Fitting a Minibinder to the Sheet of a DUF503 Protein

The surface this binder covers is mostly a face of beta strands, with valines, alanines and other nonpolar side chains set among polar and charged ones. It belongs to a DUF503 domain-containing protein from Selenomonadales. The binder, 68 residues long, lays its first and third helices against it.

Target sequence: MFVAVCIIDLFLPGAGSLKGKRQILKSIIERIKARTNASVAETDAQDLWQRAVIAVAMVSGDKALLERQISIIRRIVEDNAEVEQVDFTVEYL

Starting binder sequence: MNKAEMSLREITKAFARAVMEQKTEEEAKERVKELGEEFIKKGASKSWVEAGVKLIVDQAPNIIKLQQ

At the start, the first helix reaches target V5, I7, E91 and L93, while the third runs from target T43 past A41, S39 and A57 to V59 and M1. Every structure and effect on binding here is a prediction model's presumably reasonable guess, not a measurement. Each candidate is compared with the working design, the best so far, and substitutions always refer to the binder.

Is the L55K candidate predicted to outperform the starting design? No, it underperforms by a wide margin. The leucine, on the third helix, lies against target S39, V40, A41, A55, V56 and A57. With lysine, the binder cannot be placed reliably, probably because burying a charge on this largely nonpolar patch is costly.

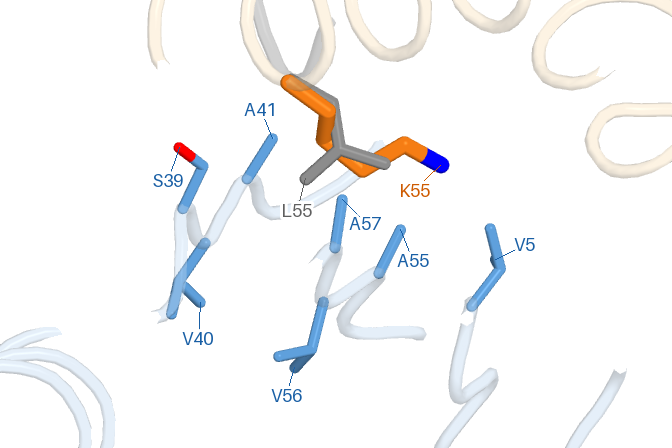
L55K beside target S39, A41, A55 and A57, with the old side chain gray, the new one orange and target residues blue. The close-ups each come from a single predicted structure, whose polar contacts are dashed; only those that persist from model to model count as bonds in the text.

Would A51V hurt the binder's modelled grip? No, binding should hold steady. The alanine only grazes target A41, E42 and T43, whereas valine rests on T43. There seems to be room for a little more bulk, but no reward, so alanine stays.

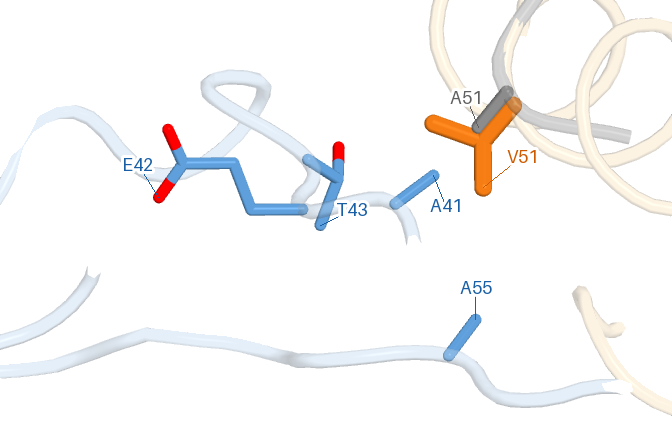
A51V near target A41, E42 and T43.

Does D58Q reduce predicted binding? No, binding holds. Aspartate and glutamine both lean on target S39 from the third helix, which suggests that the negative charge is dispensable. The working design is unchanged.

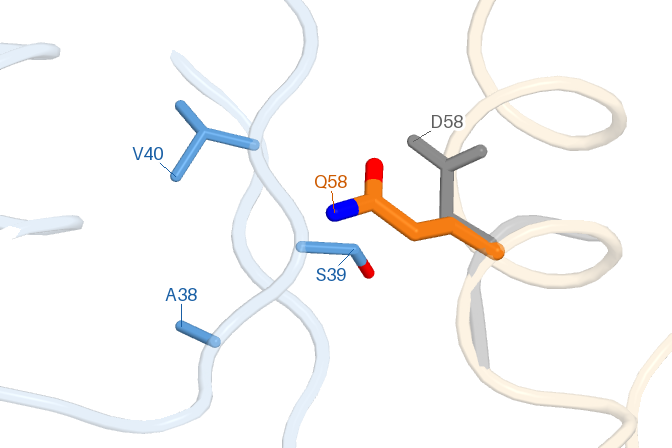
D58Q beside target A38, S39 and V40.

Is K54Y expected to outperform the working design? No, they perform alike. Tyrosine removes a positive charge close to target K33, but only brushes that residue, V40 and A41. Any repulsion relieved is apparently minor, and lysine remains.

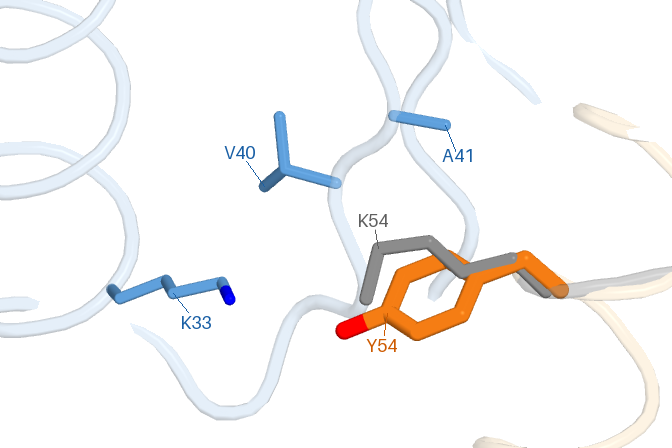
K54Y near target K33, V40 and A41.

Would D58I/L66I hurt the binder's grip? Yes, it is predicted to weaken binding, and is set aside. Binder position 58 still meets target S39, and position 66 still meets target M1, V59 and S60. Elsewhere, binder R9 loses its packing against target E91. These contacts offer no clear explanation, and neither substitution can be blamed alone.

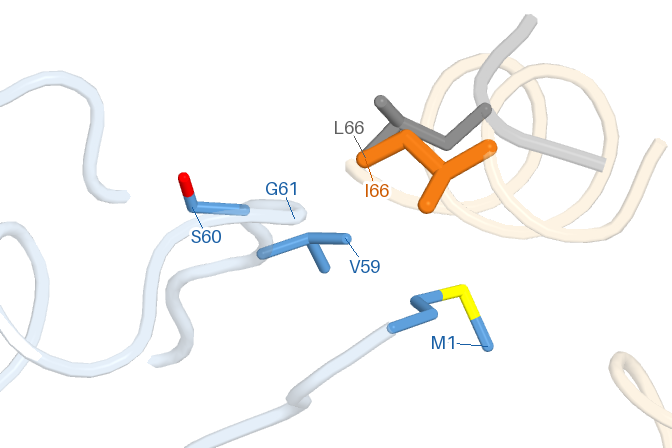
L66I beside target M1, V59 and S60.

Does L55V reduce predicted binding? No, it increases it greatly, and this candidate becomes the working design. Valine keeps the contacts with target S39, V40, A41, A55 and A57, giving up target V56 and a backbone hydrogen bond to target S39. On the first helix, R9, K13 and R17 gain contacts with target I7, V5 and L93, respectively. The shorter side chain may let the whole binder settle better against the sheet.

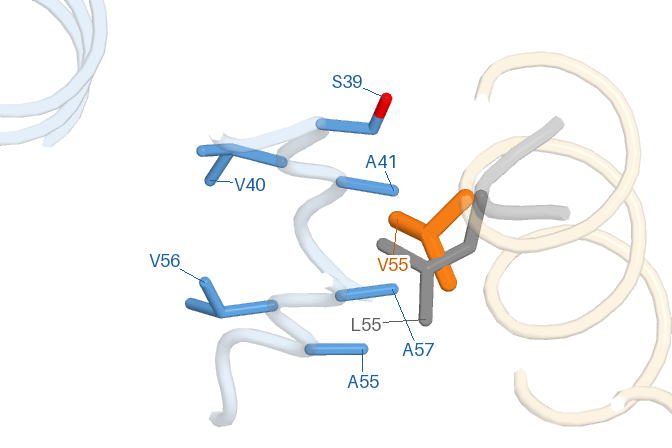
L55V against target S39, A41, A55 and A57.

Does I63V outperform the new working design in predicted binding? No, the two are comparable. Valine keeps this third-helix position against target M1 and V59 but no longer reaches target V3, a contact that appears to matter little. Isoleucine is retained.

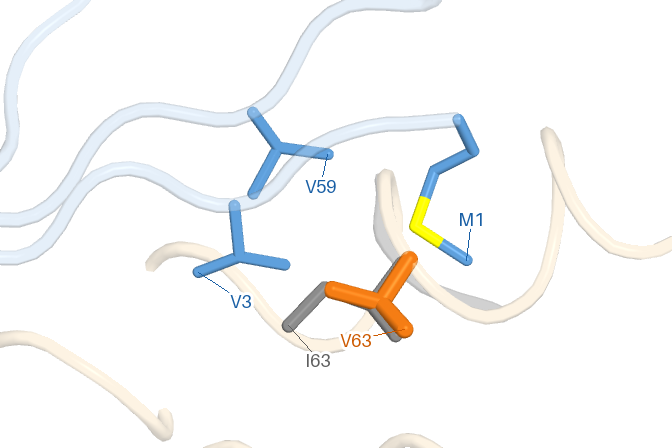
I63V near target M1, V3 and V59.

Would E37K loosen the modelled grip? No, binding should stay level. This position lies on the second helix, where neither side chain makes lasting contact with the target. That probably explains why reversing the charge does so little, and the substitution is not kept.

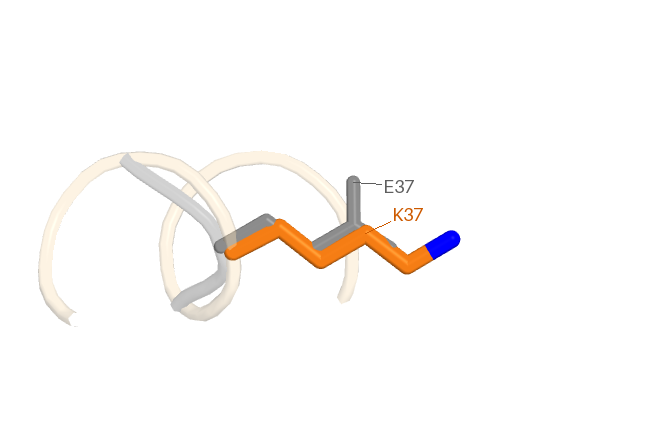
E37K, with no target residue close enough to draw.

Does A51K/Q67M reduce predicted binding? Yes, sharply, so the pair is dropped. Methionine touches target M1 as glutamine does. Lysine presses on target A41 and E42, which alanine only skims, and binder S47 loses its hydrogen bond to the backbone of target D44. A long, charged side chain may crowd a spot that accepts alanine or valine, though its effect is not isolated here.

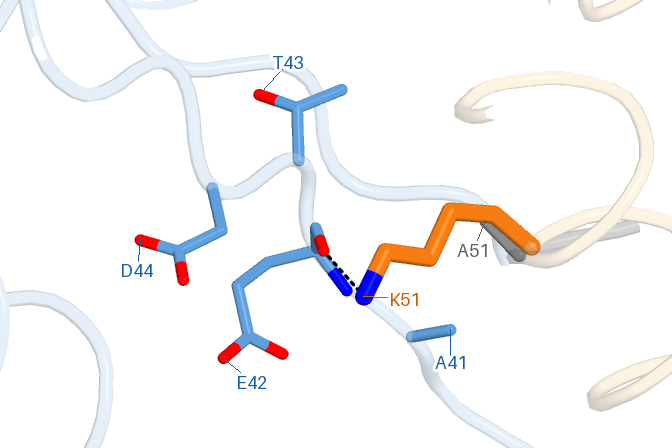
A51K beside target A41, E42, T43 and D44.

Is V55F/I56E predicted to outperform the working design? No, it falls far short and is discarded. Valine's fit on target A41, A55 and A57 gives way to a complex with no dependable arrangement. Phenylalanine may be too large, or glutamate may be unwelcome where isoleucine just grazes target A57. Either or both could be responsible.

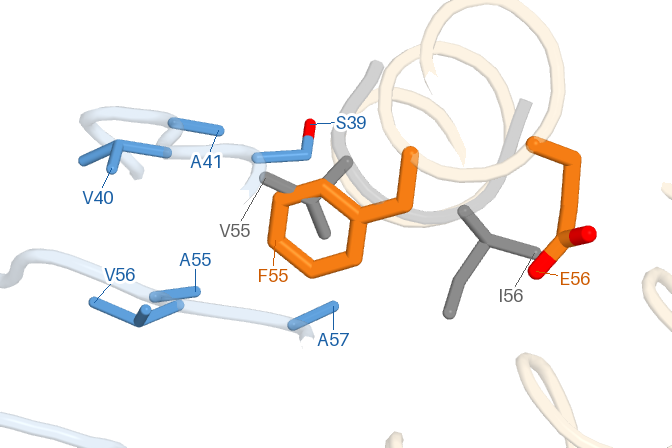
V55F/I56E near target S39, A41, A55 and A57.

Would S7T/Q59L hurt the binder's grip? No, binding is expected to hold. Binder position 7, in a loop, has no steady contact either way. Glutamine 59 hydrogen-bonds to target S39 and the backbone of target N37; leucine cannot, but lies against target A57, M58 and V59. Nonpolar packing may make up for the lost bonds. Neither substitution is carried forward.

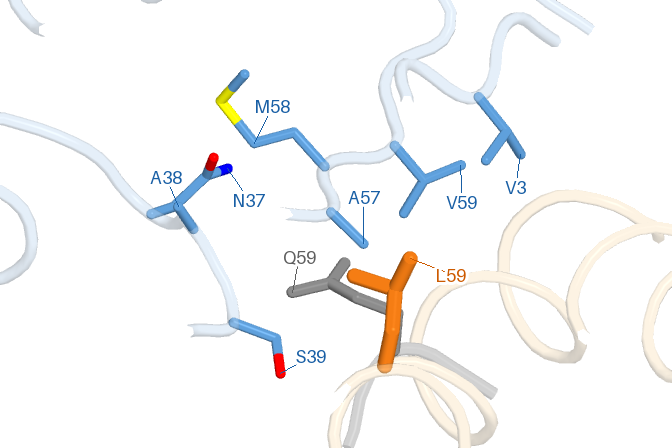
Q59L among target N37, S39, A57, M58 and V59.

Does K54Y reduce predicted binding now that the binder carries V55? No, binding holds. Lysine here rests on target A41, tyrosine adds target V40, and binder D58 gains a hydrogen bond to target S39. The added contacts bring no evident benefit, so lysine stays.

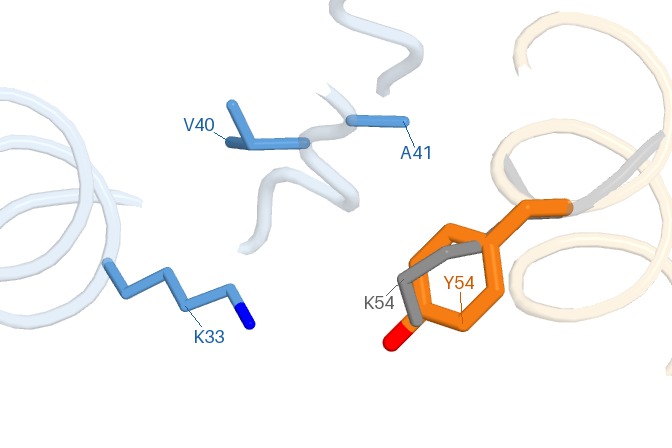
K54Y in the V55 binder, near target K33, V40 and A41.

Is K3P/R9L expected to outperform the working design? Yes, it does, and both substitutions are carried forward. Binder position 3 sits in a loop without steady target contact. At position 9, leucine gives up arginine's salt bridge to target E91, still packs against target I7 and E91, and adds target V5. A better match to these nonpolar strand residues is the likely reason, although a contribution from proline cannot be excluded.

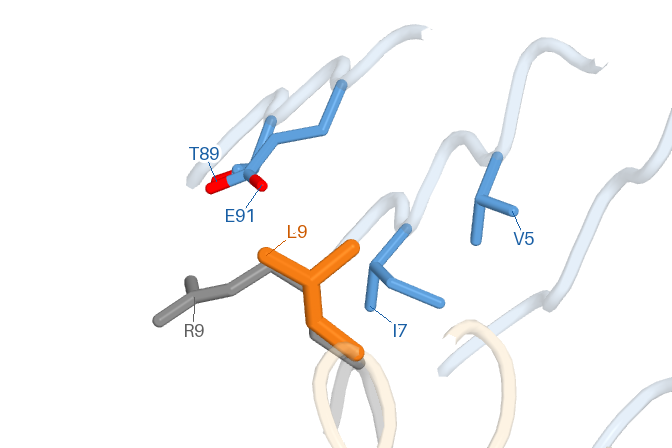
R9L beside target V5, I7, T89 and E91.

Would Q59F hurt the modelled grip? Yes, it would weaken binding severely, so glutamine stays. The ring touches target V3, S39, A57, M58 and V59, but the hydrogen bonds to target N37 and S39 vanish, and binder V55 loses target A41 and A57. Since leucine forgoes the same bonds without evident harm, the likelier trouble is bulk that disturbs the seating of binder V55.

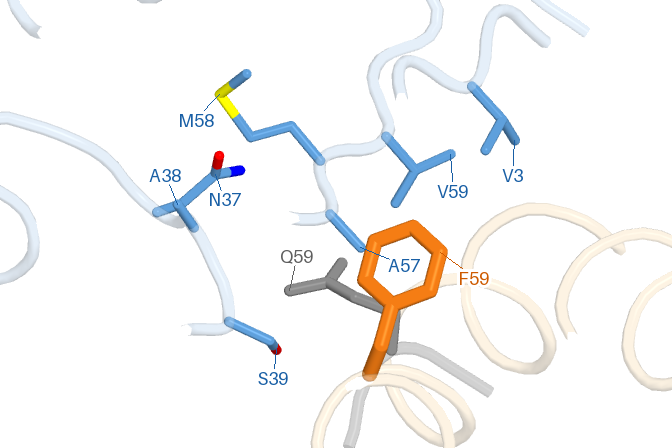
Q59F among target V3, N37, S39, A57 and V59.

Does N62H/L66E reduce predicted binding? No, it stays about the same. Histidine meets target V59 as asparagine does, while glutamate keeps target M1 but lets go of target V59 and S60. This end of the third helix seems able to accept a charge, but the pair is not adopted.

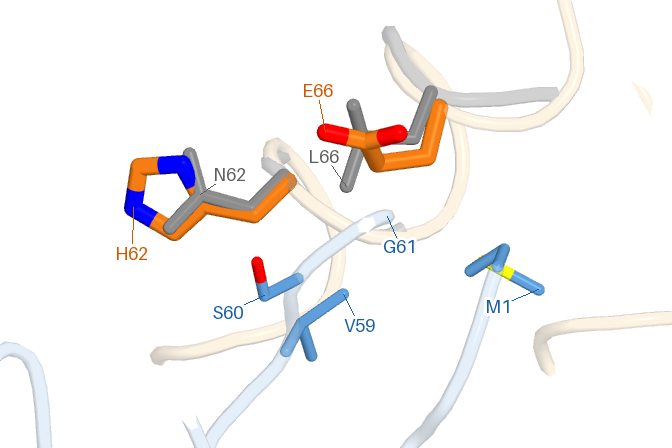
N62H/L66E near target M1, V59 and S60.

Is Q22E/V55L predicted to outperform the working design? No, it underperforms and is left behind. Binder position 22, in a loop, has no lasting target contact. Leucine regains target V56 and the backbone hydrogen bond to target S39, yet binder R17 loses target L93 and binder K54 loses target A41. This partly reverses the changes seen with L55V, pointing to leucine's length as the probable cause.

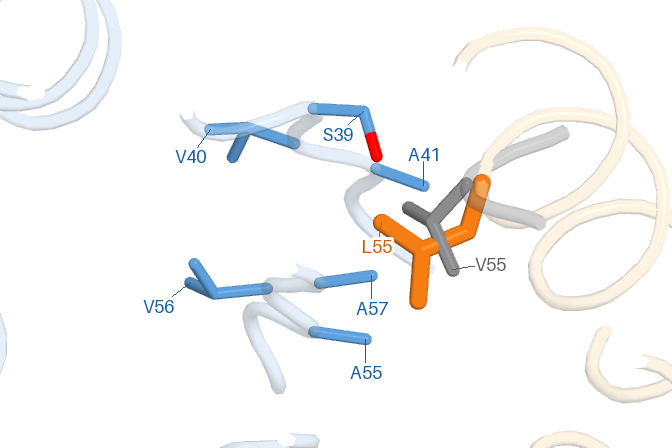
V55L against target S39, A41, V56 and A57.

Would W48L/N62W hurt the binder's grip? No, predicted binding holds steady, and the working design stands. Leucine takes over tryptophan's contact with target T43, and the new tryptophan takes over asparagine's with target V59. Both third-helix positions seem tolerant of a change in size, at least together.

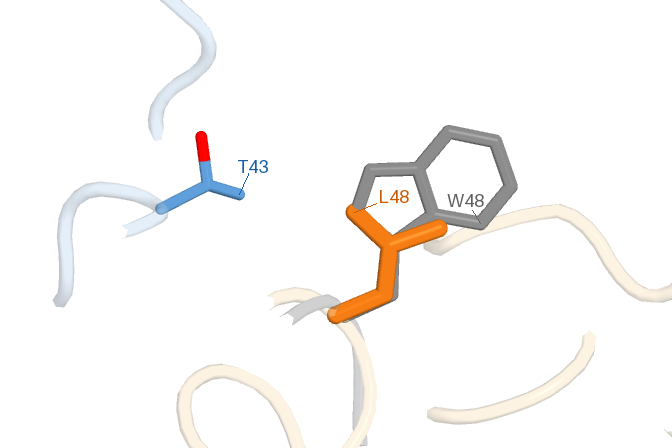
W48L beside target T43.

The best design of the series is therefore K3P/R9L/L55V, predicted to bind far better than the start, with a confidently modelled interface.

Final binder sequence: MNPAEMSLLEITKAFARAVMEQKTEEEAKERVKELGEEFIKKGASKSWVEAGVKVIVDQAPNIIKLQQ

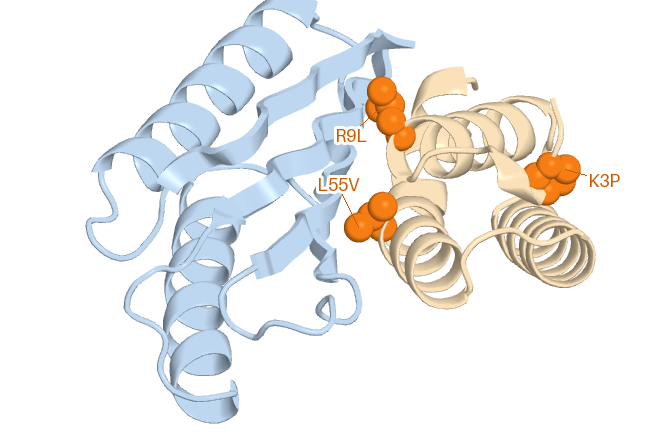
The final complex, with the target pale blue, the binder pale orange and the K3P/R9L/L55V side chains as orange spheres.

What does this target want from a binder? Above all, the predictions favor a compact nonpolar side chain at binder position 55, with valine ahead of leucine over target A41, A55 and A57. At binder position 59 they favor moderate size, either hydrogen-bonding glutamine or nonpolar leucine. On the first helix they favor L9 against target V5 and I7, tested only alongside P3, while binder K13 keeps a salt bridge to target E91. Binder I63 and L66 extend the interface over target M1 and V59, with some latitude in side chain.

The predictions argue against lysine at binder position 55 and phenylalanine at 59, and against the pairs V55F/I56E, A51K/Q67M and D58I/L66I. Extra contacts alone do not improve modelled binding. What this sheet appears to reward is side chains small enough to let both helices lie against it together.